Interviewer: The target is a MafI family immunity protein from Actinomycetes: MEPDYFMWVAAELRELASRLRGRLSDSAERLVEEYVSVNELGLALESLVDALAEAEQPVSADERATMLALANPMGLQDEVTRALAFCPLP

The starting nanobody, numbered sequentially along its chain, is: QVQLQESGGGLVQAGGSLRLSCAASGTIVSSNYMGWYRQAPGKERELVAGILPSGFTLYADSVKSRFTISRDNAKNTVYLQMNSLKPEDTAVYYCAASRATIFVPDYWGQGTQVTVSS

Designer: All structures and binding outcomes here are computed rather than measured.

Interviewer: In the binder's CDR2, Y59 only grazes target W8. Which direction does binding move with Y59V?

Designer: Upward, in the prediction, so Y59V is kept. Valine just brushes target M7, and such faint contacts don't explain the gain.

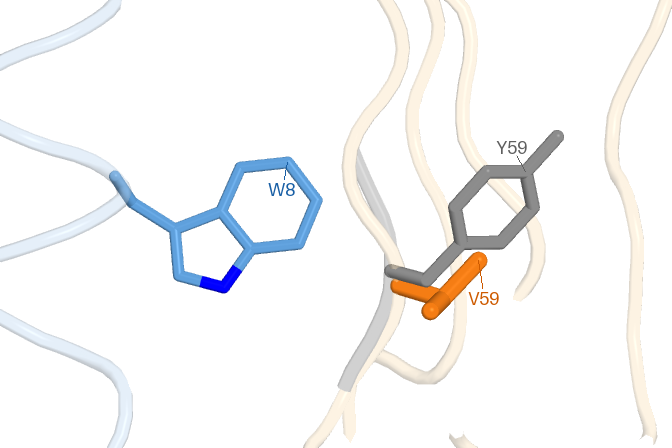
Y59V near target W8, with the old side chain gray, the new one orange and target residues blue. Throughout, dashed lines are the polar contacts of just the one model drawn; some don't hold up in repeat predictions, and the text doesn't count them.

Interviewer: F103 in CDR3 nestles against target Y5, W8, V9 and E12. Which binds more tightly, the F103Y variant or the best design so far?

Designer: The best design so far, as modelled. Tyrosine hydrogen-bonds to the backbone of target W8 and V9 but loses Y5. Burying a hydroxyl in this largely nonpolar spot may cost more than those bonds repay.

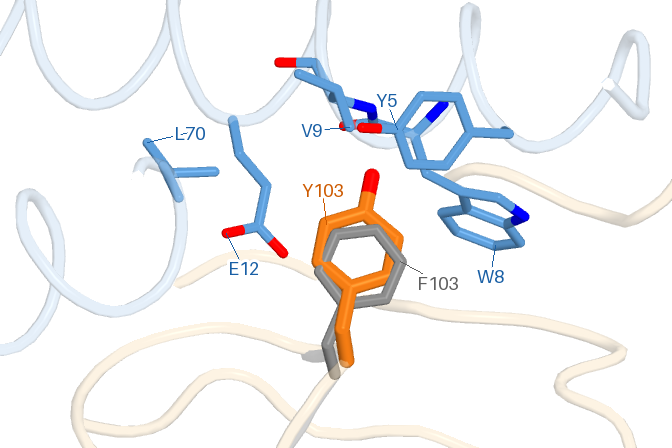
F103Y among target Y5, W8, V9, E12 and L70.

Interviewer: Binder T101 hydrogen-bonds to target E12 and rests against A69. Will T101R let the binder engage more strongly?

Designer: No, far less strongly, by prediction. No reliable bound arrangement emerges. Arginine could pair with a glutamate in principle, but is probably too long for the space threonine occupies.

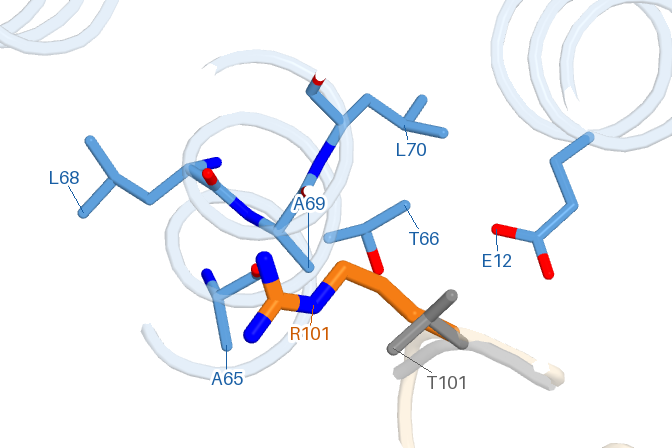
T101R overlaid on the earlier design's pose, with target E12, A65, T66, L68, A69 and L70.

Interviewer: Binder I102 lies against target W8, and its backbone hydrogen-bonds to E12. Can I102K out-bind the best design so far?

Designer: No, it is predicted to fall far short, with no convincing placement on the target. Charged, flexible lysine is probably a poor replacement for a branched hydrocarbon beside tryptophan.

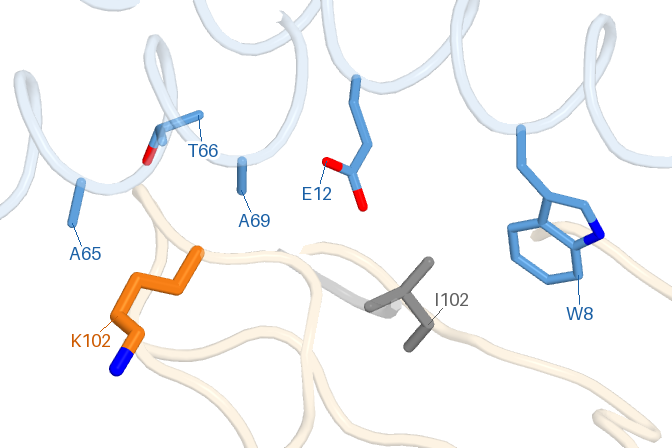
I102K overlaid on the earlier design's pose, with target W8, E12, A65, T66 and A69.

Interviewer: Y33 in CDR1 contacts target E12 and E15. Does Y33G leave affinity intact?

Designer: No, predicted affinity drops. Glycine makes no lasting contact, and the binder shifts. Its L52 gains target W8 and E12, and its F56 gains W8, while its L47 leaves W8 and its L58 leaves A11. The tyrosine ring may help set the binder's orientation.

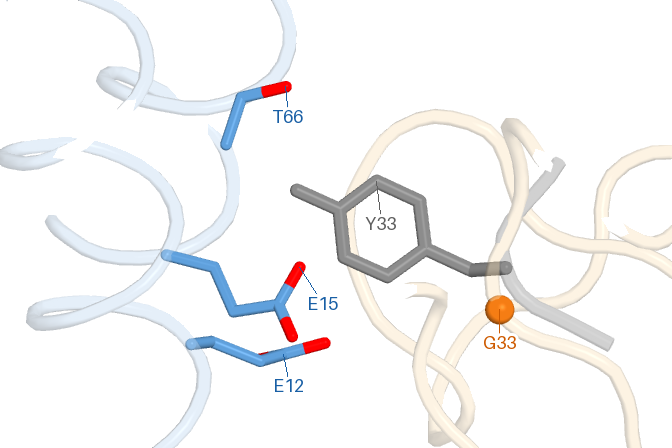
Y33G with target E12, E15 and T66.

Interviewer: Back to binder I102, which meets target W8 and E12. Which way does binding move with I102T?

Designer: Sharply downward, as computed, and the bound position is uncertain. Threonine keeps the branching but is smaller and polar. Taken with lysine, this suggests the position needs hydrophobic bulk.

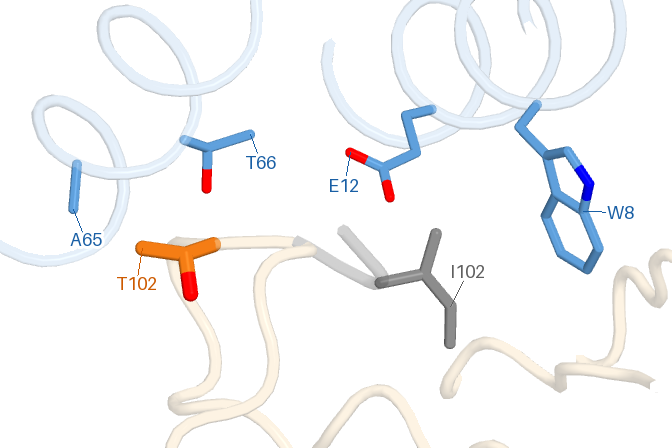
I102T overlaid on the earlier design's pose, with target W8, E12, A65 and T66.

Interviewer: L52 in CDR2 touches target A11 and E15. Compare L52F with the best design so far: which binds more tightly?

Designer: The L52F variant is predicted to, and it is carried forward. Phenylalanine keeps those contacts and reaches target W8 and E12, although binder L58 loses A11. The broader ring probably covers this helix face more fully.

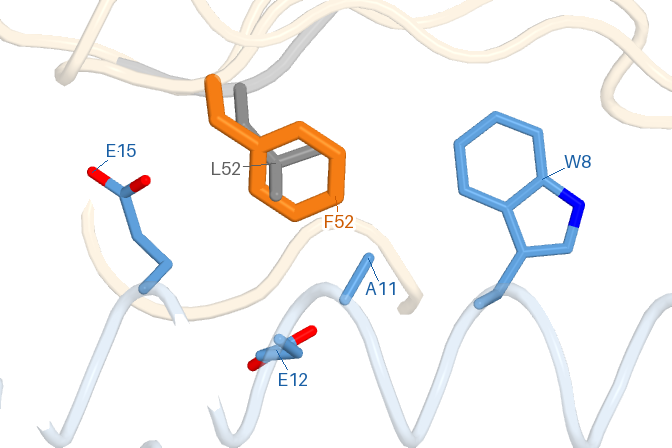
L52F with target W8, A11, E12 and E15.

Interviewer: I28 in CDR1 has no stable target contact, and G50 in CDR2 scarcely reaches target W8. Will I28T/G50N strengthen engagement?

Designer: Yes, the prediction is stronger binding, and both substitutions stay. Binder T28 still has no consistent partner, while N50 settles against target W8. Binder Y33 trades target E12 for E15, and binder F52 lets go of W8 and E12. Asparagine may fill a gap left by glycine, but neither substitution can be credited alone.

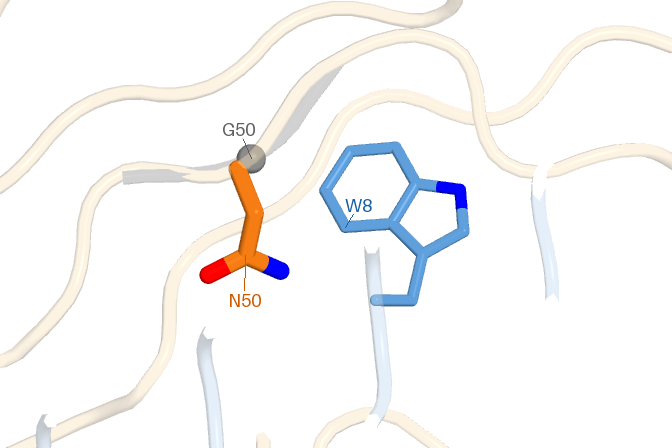
G50N beside target W8.

Interviewer: P53 in CDR2 leans on target E15. Can P53I out-bind the best design so far?

Designer: No, it falls short in the prediction. That is despite a backbone hydrogen bond from isoleucine to target E15, and binder F52 regaining E12. The contacts don't explain the loss; perhaps proline's rigidity holds the loop in a useful shape.

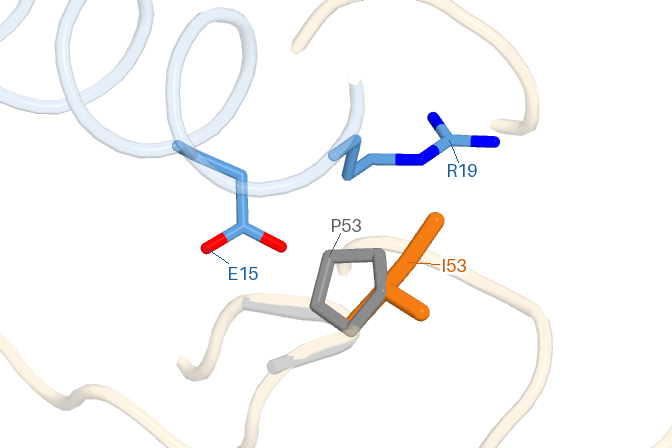
P53I with target E15 and R19.

Interviewer: Binder F52 covers target A11 and E15, and binder P53 also meets E15. Does F52L/P53V preserve affinity?

Designer: No, computed affinity drops steeply. Leucine keeps the same partners, valine's backbone hydrogen-bonds to target E15, and binder L58 regains A11. Losing both ring surface and loop rigidity may be responsible, though this design cannot separate them.

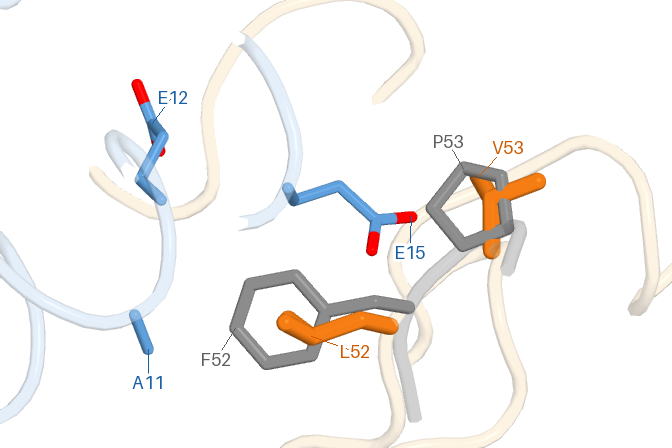
F52L/P53V with target A11, E12 and E15.

Interviewer: A100 in CDR3 touches target A65, and its backbone hydrogen-bonds to T66. Where does binding go with A100M?

Designer: Downward, as modelled. Methionine retains those interactions and also reaches target D62. A long nonpolar chain may be unwelcome beside that charged group, so added contact need not help.

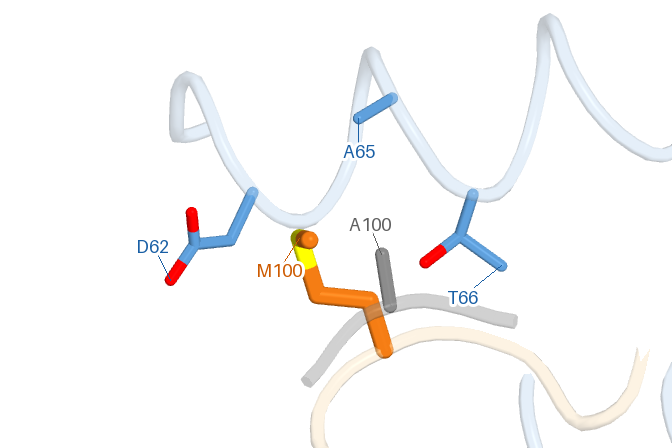
A100M with target D62, A65 and T66.

Interviewer: Binder F103 still sits among target Y5, W8, V9 and E12. Which holds on more tightly, F103L or the best design so far?

Designer: The best design so far, by a wide predicted margin. The variant cannot be placed with confidence. Leucine is hydrophobic too, so the site seems to need the size and flatness of an aromatic ring.

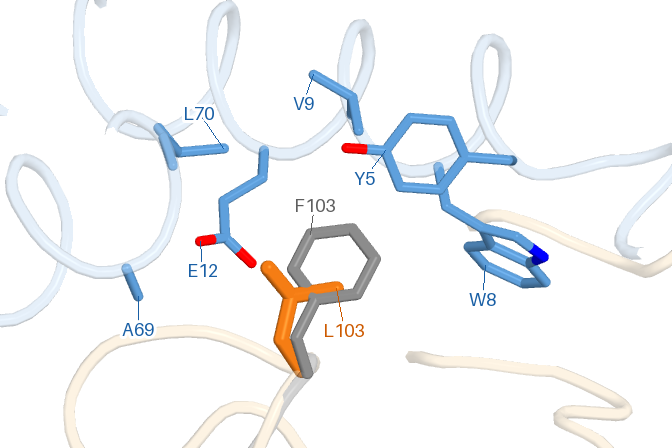
F103L overlaid on the earlier design's pose, with target Y5, W8, V9, E12, A69 and L70.

Interviewer: Against those same target residues, will F103W let the binder engage more strongly?

Designer: No, less strongly, according to the prediction. Tryptophan contacts target Y5, W8 and V9 and hydrogen-bonds to E12. Like tyrosine, it costs less than leucine, which suggests that a ring matters most and that extra size or polarity spoils the fit.

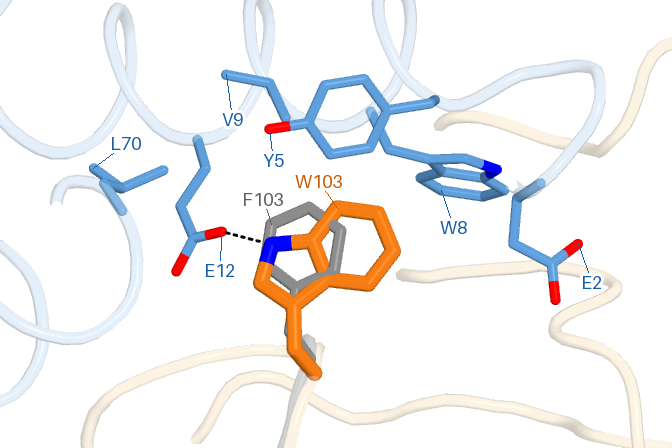
F103W with target E2, Y5, W8, V9, E12 and L70.

Interviewer: Return to binder F52, over target A11 and E15. Can F52L alone out-bind the best design so far?

Designer: No, it is expected to fall short. Leucine touches the same residues and binder L58 recovers target A11, but binder D61 and I102 lose their packing against target D4 and W8, respectively. This supports a better fit for the ring. The loss is smaller than with F52L/P53V, implying that P53V did harm of its own there.

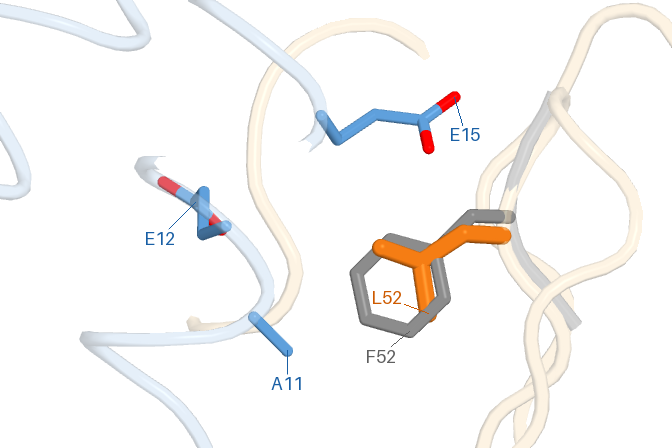
F52L with target A11, E12 and E15.

Interviewer: R99 in CDR3 forms a salt bridge with target D62. Is affinity intact after R99N?

Designer: No, modelled affinity drops. Asparagine finds no steady partner on the target. It is shorter and neutral, so the lost charge pairing is the likely cause.

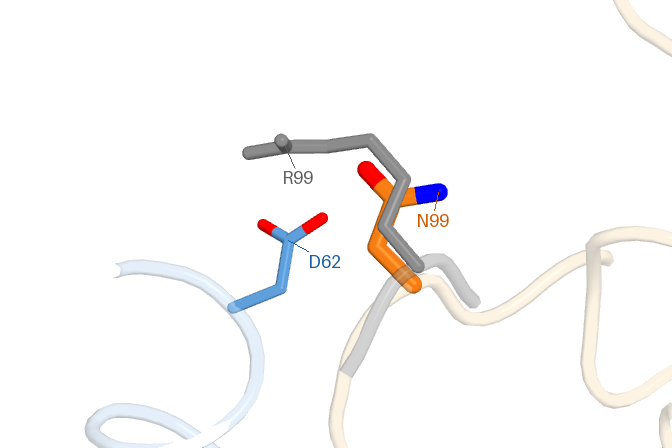
R99N with target D62.

Interviewer: S54 in CDR2 hydrogen-bonds to target E15 through both backbone and side chain. Which direction does binding move with S54Y?

Designer: Far downward, in the prediction, with no dependable picture of the complex. Serine's hydroxyl lies close to its backbone, letting both grip the same glutamate. Tyrosine's is much farther out, and its ring may crowd the site.

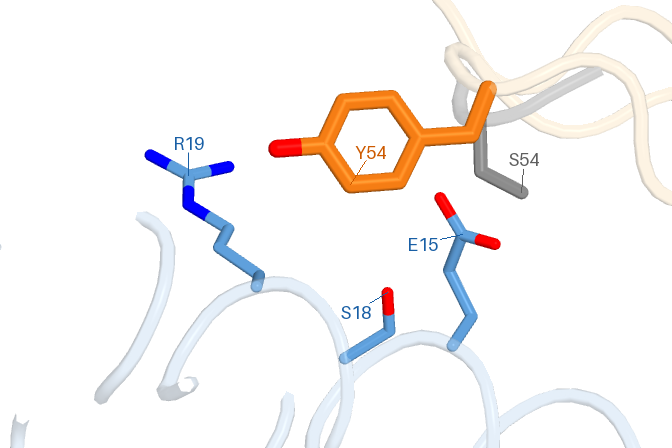
S54Y overlaid on the earlier design's pose, with target E15, S18 and R19.

Interviewer: Which design is best overall?

Designer: The one carrying I28T/G50N/L52F/Y59V. It is predicted to bind far better than the start, with a confidently modelled interface.

Its sequence is: QVQLQESGGGLVQAGGSLRLSCAASGTTVSSNYMGWYRQAPGKERELVANIFPSGFTLVADSVKSRFTISRDNAKNTVYLQMNSLKPEDTAVYYCAASRATIFVPDYWGQGTQVTVSS

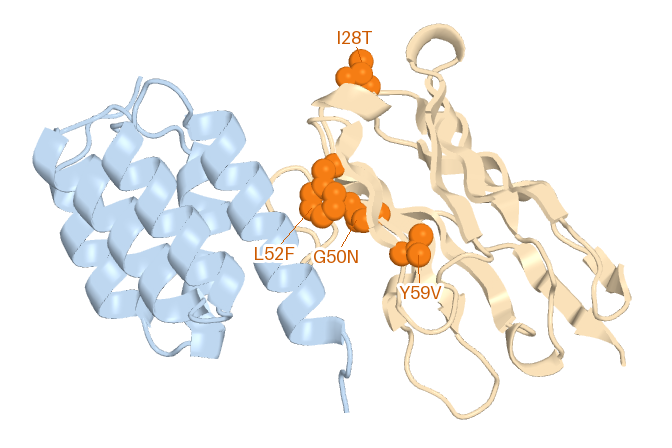
The whole final complex, with the target pale blue, the binder pale orange and side chains that differ from the start as orange spheres.

Interviewer: What does this target want from a binder?

Designer: The predictions favor close packing around target W8, with hydrogen bonds to E12 and E15 farther along the helix. In CDR3, that means a plain aromatic ring at F103, hydrophobic bulk at I102 and a compact hydrogen-bond donor at T101. Small A100 and positive R99 suit the target helix bearing D62, A65 and T66.

In CDR2, they favor aromatic F52, rigid P53 and small, polar S54 around target E15, supported by the ring of Y33 in CDR1. Binder L47, N50 and L58 flank target W8, although N50's benefit is seen only together with T28. Binder V59 is favored without a clear structural reason.

The predictions argue most strongly against bulky replacements at binder positions 54 and 101, polar or charged ones at 102, losing the ring at 103, and giving up F52 and P53 together.